# Tuning a two-helix minibinder against a bacterial cytoplasmic protein

The starting design was a 63-residue minibinder that laid two helices against a mostly helical cytoplasmic protein from Pseudomonadota. All structures and outcomes here were computed, and none was measured in an experiment.

Target sequence: MTSHHLAVEAQAFRTSKERQREDAMQRAALQILCGIDLESVLAARKDEKAAAIRRLERLIERERLKGTGGHWSYDLNRHIALKQAFDRIRATMSPA

Starting binder sequence: SEEEKRAIENMIDKLFAAYAETNIQHKVAKKDGDKESAKKNKSALKSIYKAIIFWFKKLDAAN

The predicted pose of the binder on its target:
């Protein structure tokens, strides 16, 4: 019981650290690929969010076509990062 | 149809989430030296990748 509990907590800690590392890598990729500081955009005005959304839509479609065609530069992790950033920004926009 | 396109897009979104989570678990298993979990996670990542590509092609066909 106690040993199992400590092992579960250690695993959760390592998973949390890896998630933080992946999040940091995703933020860096967004900055490099499309000049988007995700934190700034999430706090930004609606027009700035809309501009970021349009830019991300173009990048996401390009990655999808690369993936479909087996292009040498296709990177599924990058594609996922772009899509997740898109979804996060959309989630902060008012429905109305 | 638009209903079919939405269903395909929803499937792709679920596969993206599964890939991202499995990738994290794979990296943790490798760092832990858990070779059995790492092998299972690597196999799962390959399968999810192939499914994503399959559904990308289905989406193209539906457009």
């Amino acid at each position: 019981m106690t040993s199992h509990h400590l092992a579960v907590e250690a695993q959760a800690f390592r998973t949390s650290k890896e998630r933080q590392r992946e999040d940091a890598m995703q933020r860096a990729a967004l900055q490099i690929l499309c000049g988007i500081d995700l934190e700034s955009v999430l706090a930004a005005r609606k027009d700035e969010k809309a501009a970021a959304i349009r830019r991300l839509e173009r990048l996401i479609e390009r990655e999808r076509l690369k993936g479909t065609g087996g292009h040498w530069s296709y990177d599924l992790n990058r594609h996922i990062a772009l899509k997740q950033a898109f979804d996060r920004i959309r989630a902060t926009m008012s429905p109305a | 149809s638009e209903e079919e396109k939405r269903a395909i897009e929803n499937m792709i979104d679920k596969l993206f989430a599964a890939y991202a989570e499995t990738n994290i678990q794979h990296k943790v298993a490798k760092k832990d030296g858990d070779k059995e979990s790492a092998k299972k996670n690597k196999s799962a990542l390959k399968s999810i990748y192939k499914a994503i590509i399959f559904w990308f092609k289905k989406l193209d066909a539906a457009n």

In the middle of the interface, the binder's F16, Y19, Y49 and I52 gathered around the target's L76, with F16 and Y19 also reaching the target's I80. Next door, the binder's F56 lay against the target's R64, G67 and H79. Farther along the binder's first helix, I24, K27 and V28 met a stretch of the target running from R14 to E22. Salt bridges dotted the edges, including binder D13 to target K83, binder E21 to target R19 and binder D60 to target R64.

Each candidate carried one swap and was compared with the baseline, the best design up to that point.

## 1. I53L

Replacing I53 with leucine in the binder's second helix left the ranking about the same. Isoleucine had rested against the target's G67, and so did leucine. Glycine has no side chain, and the flat patch it leaves on a helix apparently suited either shape. The baseline kept I53.

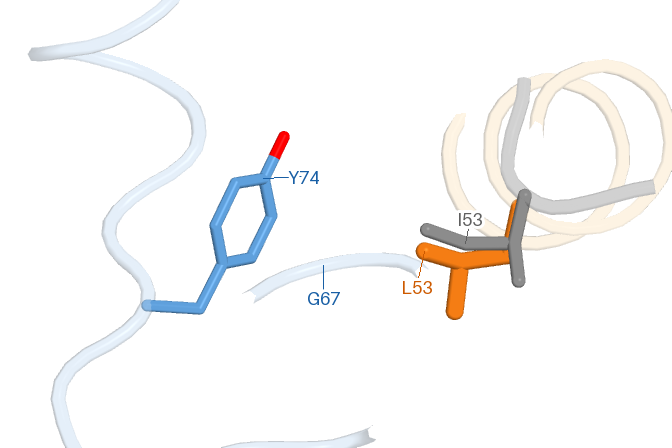
The I53L swap near target G67 and Y74, with the old side chain in gray, the new one in orange and target residues in blue. The close-ups each come from a single predicted structure, whose polar contacts are dashed; the text follows the consensus of the predictions, so the two can differ.

## 2. W55Q

Predicted affinity was higher with W55Q, also in the second helix. Neither tryptophan nor glutamine made a consistent contact with the target, so the contacts do not explain the gain. Trading a bulky ring for a polar, helix-friendly side chain may have helped the binder's own structure. This candidate became the baseline.

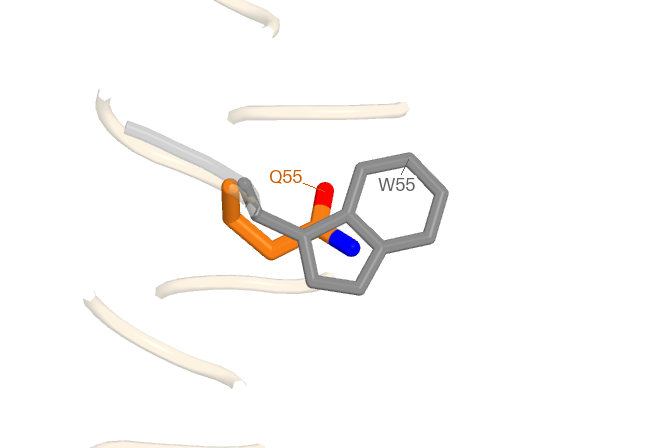
The W55Q swap, with no target residue close enough to be drawn.

## 3. D13E

The D13E candidate ranked far worse. Aspartate in the first helix had formed a salt bridge with the target's K83, whereas the glutamate version could not be placed on the target with confidence. The charge was unchanged and the side chain just one carbon longer, which suggests that reach mattered here, although no reliable structure showed how. D13 stayed.

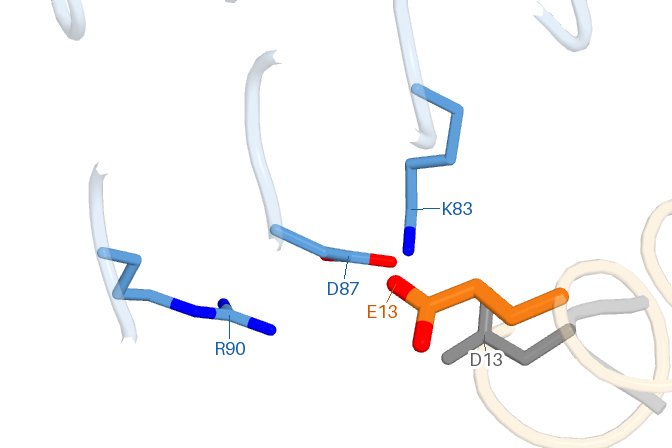
The D13E variant laid onto the earlier design's pose, with target K83, D87 and R90.

## 4. D32S

Serine in place of D32 made no real difference to the prediction. The aspartate, at the far end of the first helix, had leaned on the target's R14 and formed a salt bridge with it. Serine only grazed that arginine. An ion pair at the rim competes with water, which may be why losing it cost so little. The baseline was unchanged.

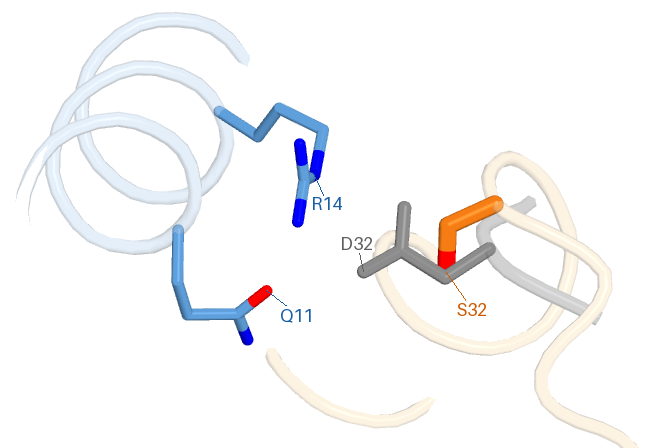
The D32S swap beside target Q11 and R14.

## 5. H26Y

With H26Y, the design ranked level with the baseline. Neither ring at this first-helix position kept up any contact with the target, so the larger tyrosine seemingly had nothing to act on. The histidine was retained.

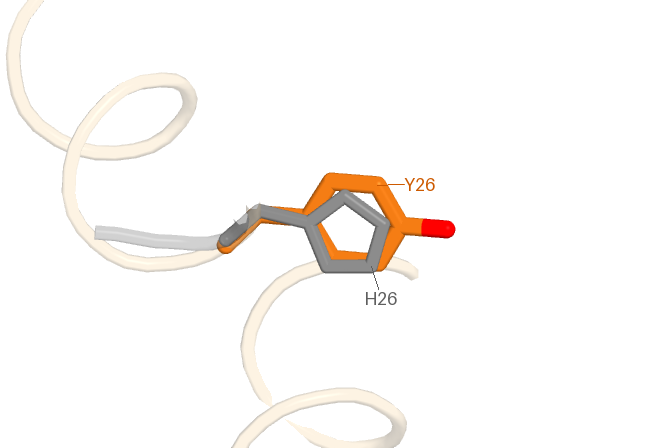
The H26Y swap, with no target residue near enough to appear.

## 6. K31Q

K31Q came out ahead in the prediction. The lysine, late in the first helix, had made a salt bridge with the target's E18 but also sat close to the target's positively charged R21. Glutamine hydrogen-bonded to E18 without bringing a charge of its own. Elsewhere, the binder's V28 lost its packing against target E18, and the binder's D32 lost its packing against target R14.

Relief from repulsion is a plausible reason for the gain: a salt bridge can be a poor bargain when it parks a lysine beside an arginine. Q31 joined Q55 in the baseline.

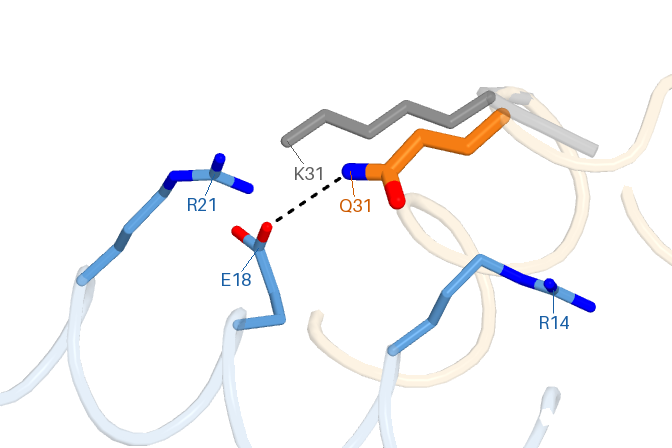
The K31Q swap among target R14, E18 and R21.

## 7. Y19F

Predicted affinity was lower for Y19F, which removed a hydroxyl from the middle of the first helix. Phenylalanine covered the target's L76 and I80 just as tyrosine had. However, a backbone hydrogen bond between the binder's F56 and the target's R64 disappeared, while the binder's V28 regained contact with target E18. Those distant changes hint that the binder sat a little differently, though the local contacts gave no clear cause. Y19 was kept.

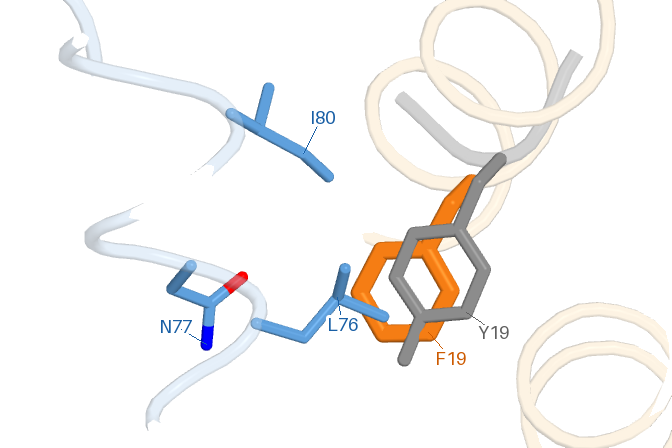
The Y19F swap next to target L76, N77 and I80.

## 8. F56Y

Adding a hydroxyl through F56Y put the design far behind in the prediction. In the second helix, phenylalanine had nestled against the target's R64, G67 and H79, alongside that backbone hydrogen bond to R64. With tyrosine, no dependable binding arrangement emerged. The ring probably occupied a snug site with neither room nor a partner for a polar tip. The swap was dropped.

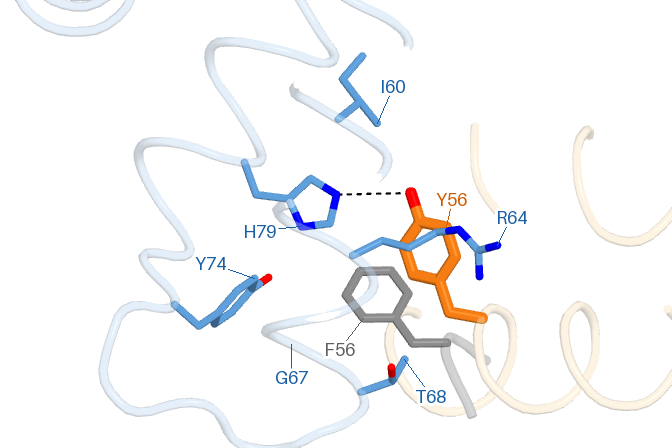
The F56Y swap with target I60, R64, G67, T68, Y74 and H79.

## 9. Y19W

Tryptophan at binder position 19 ranked far worse than tyrosine. It kept the contacts with the target's L76 and I80 and extended to the target's N77, while the binder's V28 again picked up target E18. Touching more of the target did not make a better design. Since phenylalanine had also fallen short, the site may have favored tyrosine's particular combination of one ring and a polar tip. The baseline held on to Y19.

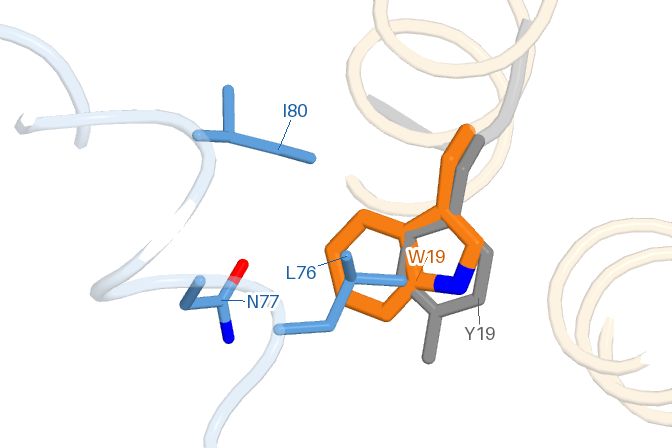
The Y19W swap alongside target L76, N77 and I80.

## 10. E9R

Reversing a charge early in the first helix with E9R gave a higher predicted affinity. Glutamate had had no lasting contact with the target, but arginine formed a salt bridge with the target's E61. It also came near the target's R64, a like charge. The new pairing, perhaps helped by removing an acid from the vicinity of E61, seems to have outweighed that repulsion. R9 was carried forward with Q31 and Q55.

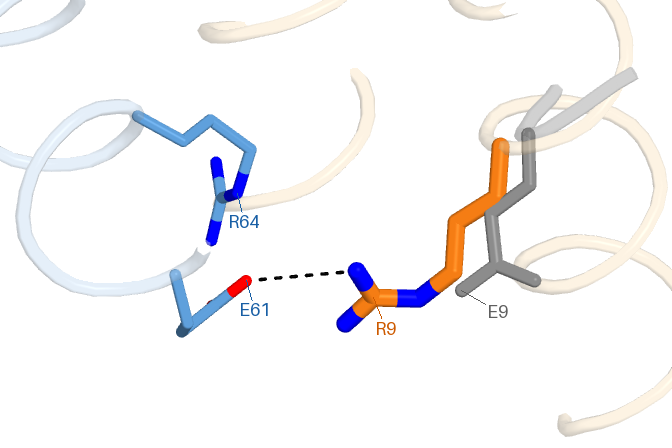
The E9R swap near target E61 and R64.

## 11. I52P

The ranking was far worse after I52P. Isoleucine had pressed against the target's L76, and the proline variant had no trustworthy placement on the target. Proline lacks the backbone NH that a helix needs for hydrogen bonding, so it likely distorted the second helix as well as removing a hydrophobic contact. I52 remained.

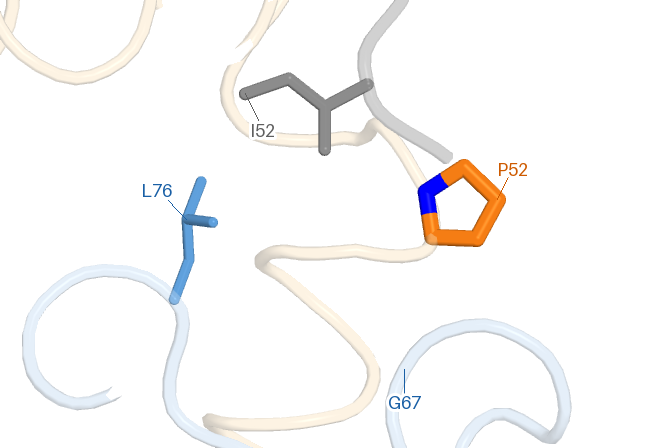
The I52P variant laid onto the earlier design's pose, with target G67 and L76.

## 12. Q31G

Q31G finished roughly even with the baseline in the prediction. Glutamine had been lying against the target's R14 and hydrogen-bonding to the target's E18, and glycine maintained neither contact. That those contacts were dispensable supports the idea that the earlier gain at this position came mostly from removing lysine's charge. With nothing gained, Q31 stayed.

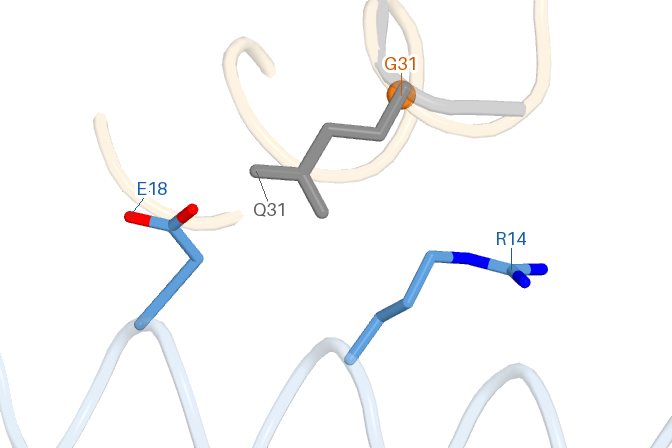
The Q31G swap beside target R14 and E18.

## 13. F56Y

Tried on the baseline that now included R9, F56Y again ranked far worse. Phenylalanine had still been seated against the target's R64, G67 and H79, and tyrosine once more left the binder's position uncertain. The added salt bridge nearby was evidently not enough to offset the change, and F56 was retained.

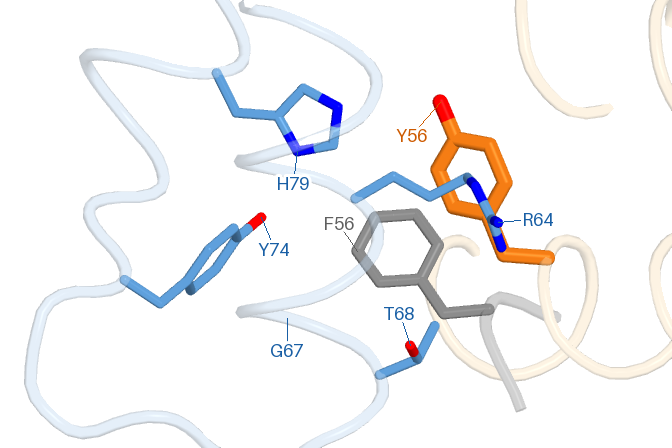
The F56Y swap with target R64, G67, T68, Y74 and H79.

## 14. F16S

Predicted affinity was much lower with F16S. From the first helix, phenylalanine had spanned the target's L76, H79, I80 and K83, and without it no convincing complex was modelled. A small, polar serine cannot cover that surface, so the swap presumably hollowed out the hydrophobic center of the interface. The baseline kept F16.

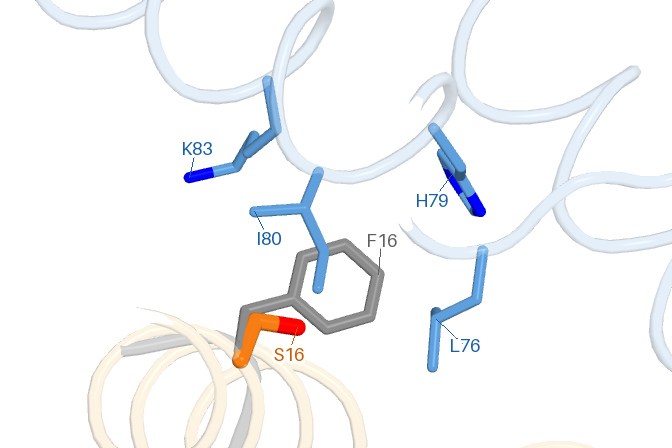
The F16S variant laid onto the earlier design's pose, with target L76, H79, I80 and K83.

## 15. N23H

The N23H candidate ranked neither better nor worse to any real extent. Asparagine in the first helix had only brushed the target's N77, and histidine did the same. Both can form hydrogen bonds, but neither appeared to engage the target closely enough to matter. N23 was left in place.

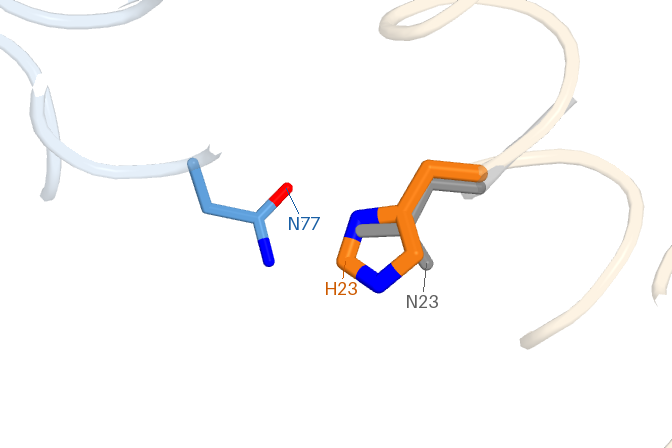
The N23H swap near target N77.

## 16. F56I

Isoleucine at binder position 56 came out far behind in the prediction. Where phenylalanine had fitted against the target's R64, G67 and H79, this variant gave no reliable docked structure. Isoleucine is hydrophobic too, but it is shorter and branched, and it lacks a flat face. Together with the tyrosine results, this suggests the site needed both the shape of a ring and a nonpolar tip. F56 stayed.

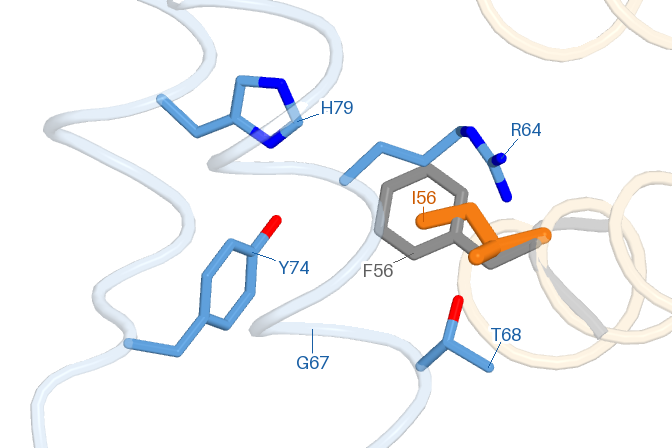
The F56I variant laid onto the earlier design's pose, with target R64, G67, T68, Y74 and H79.

## 17. N41F

Swapping N41 for phenylalanine left predicted affinity essentially unchanged. Neither side chain at this second-helix position settled against the target, so the extra hydrophobic surface apparently found no partner. The swap was not adopted.

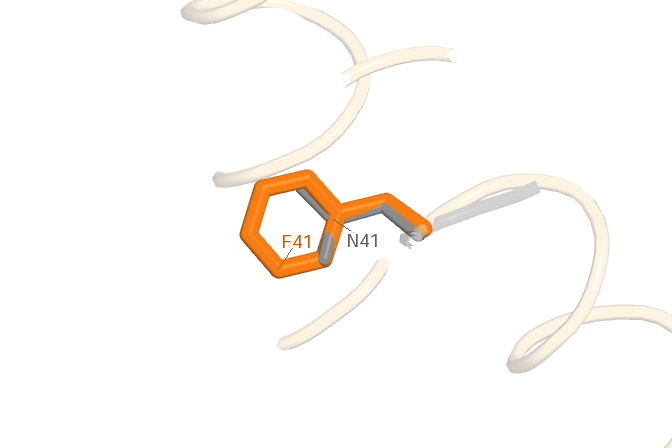
The N41F swap, with no target residue close enough to show.

## The final design

The best design was candidate 10, which combined W55Q, K31Q and E9R. It ranked far better than the starting design, and its interface was predicted with confidence.

Final binder sequence: SEEEKRAIRNMIDKLFAAYAETNIQHKVAKQDGDKESAKKNKSALKSIYKAIIFQFKKLDAAN

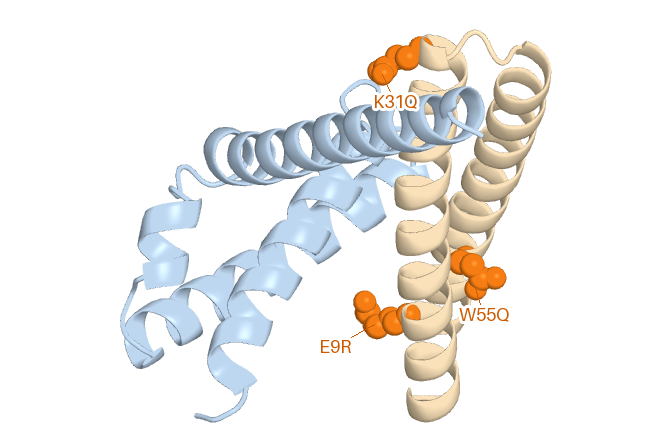
The whole final complex, with the target in pale blue, the binder in pale orange and the side chains that differ from the start as orange spheres.

## What this target wants from a binder

The predictions favored a closely fitted hydrophobic center. That meant phenylalanine at binder position 16 over the target's L76, H79, I80 and K83, tyrosine at 19 against target L76 and I80, and isoleucine at 52 beside target L76. Binder position 56 did best with phenylalanine against the target's R64, G67 and H79, while 53 accepted isoleucine or leucine.

Around that center, the predictions favored a short acid at binder position 13 for the target's K83, arginine at 9 for the target's E61, and an uncharged residue at 31 near the target's R21. Glutamine was preferred to tryptophan at 55, for reasons the contacts did not reveal. Binder positions 23, 26, 32 and 41 tolerated the swaps tried.

The computed results argued against proline at binder position 52, a small polar residue at 16 and lysine at 31. They also warned against trusting conservative swaps at 13, 19 and 56, where a single carbon or hydroxyl was enough to lower predicted affinity.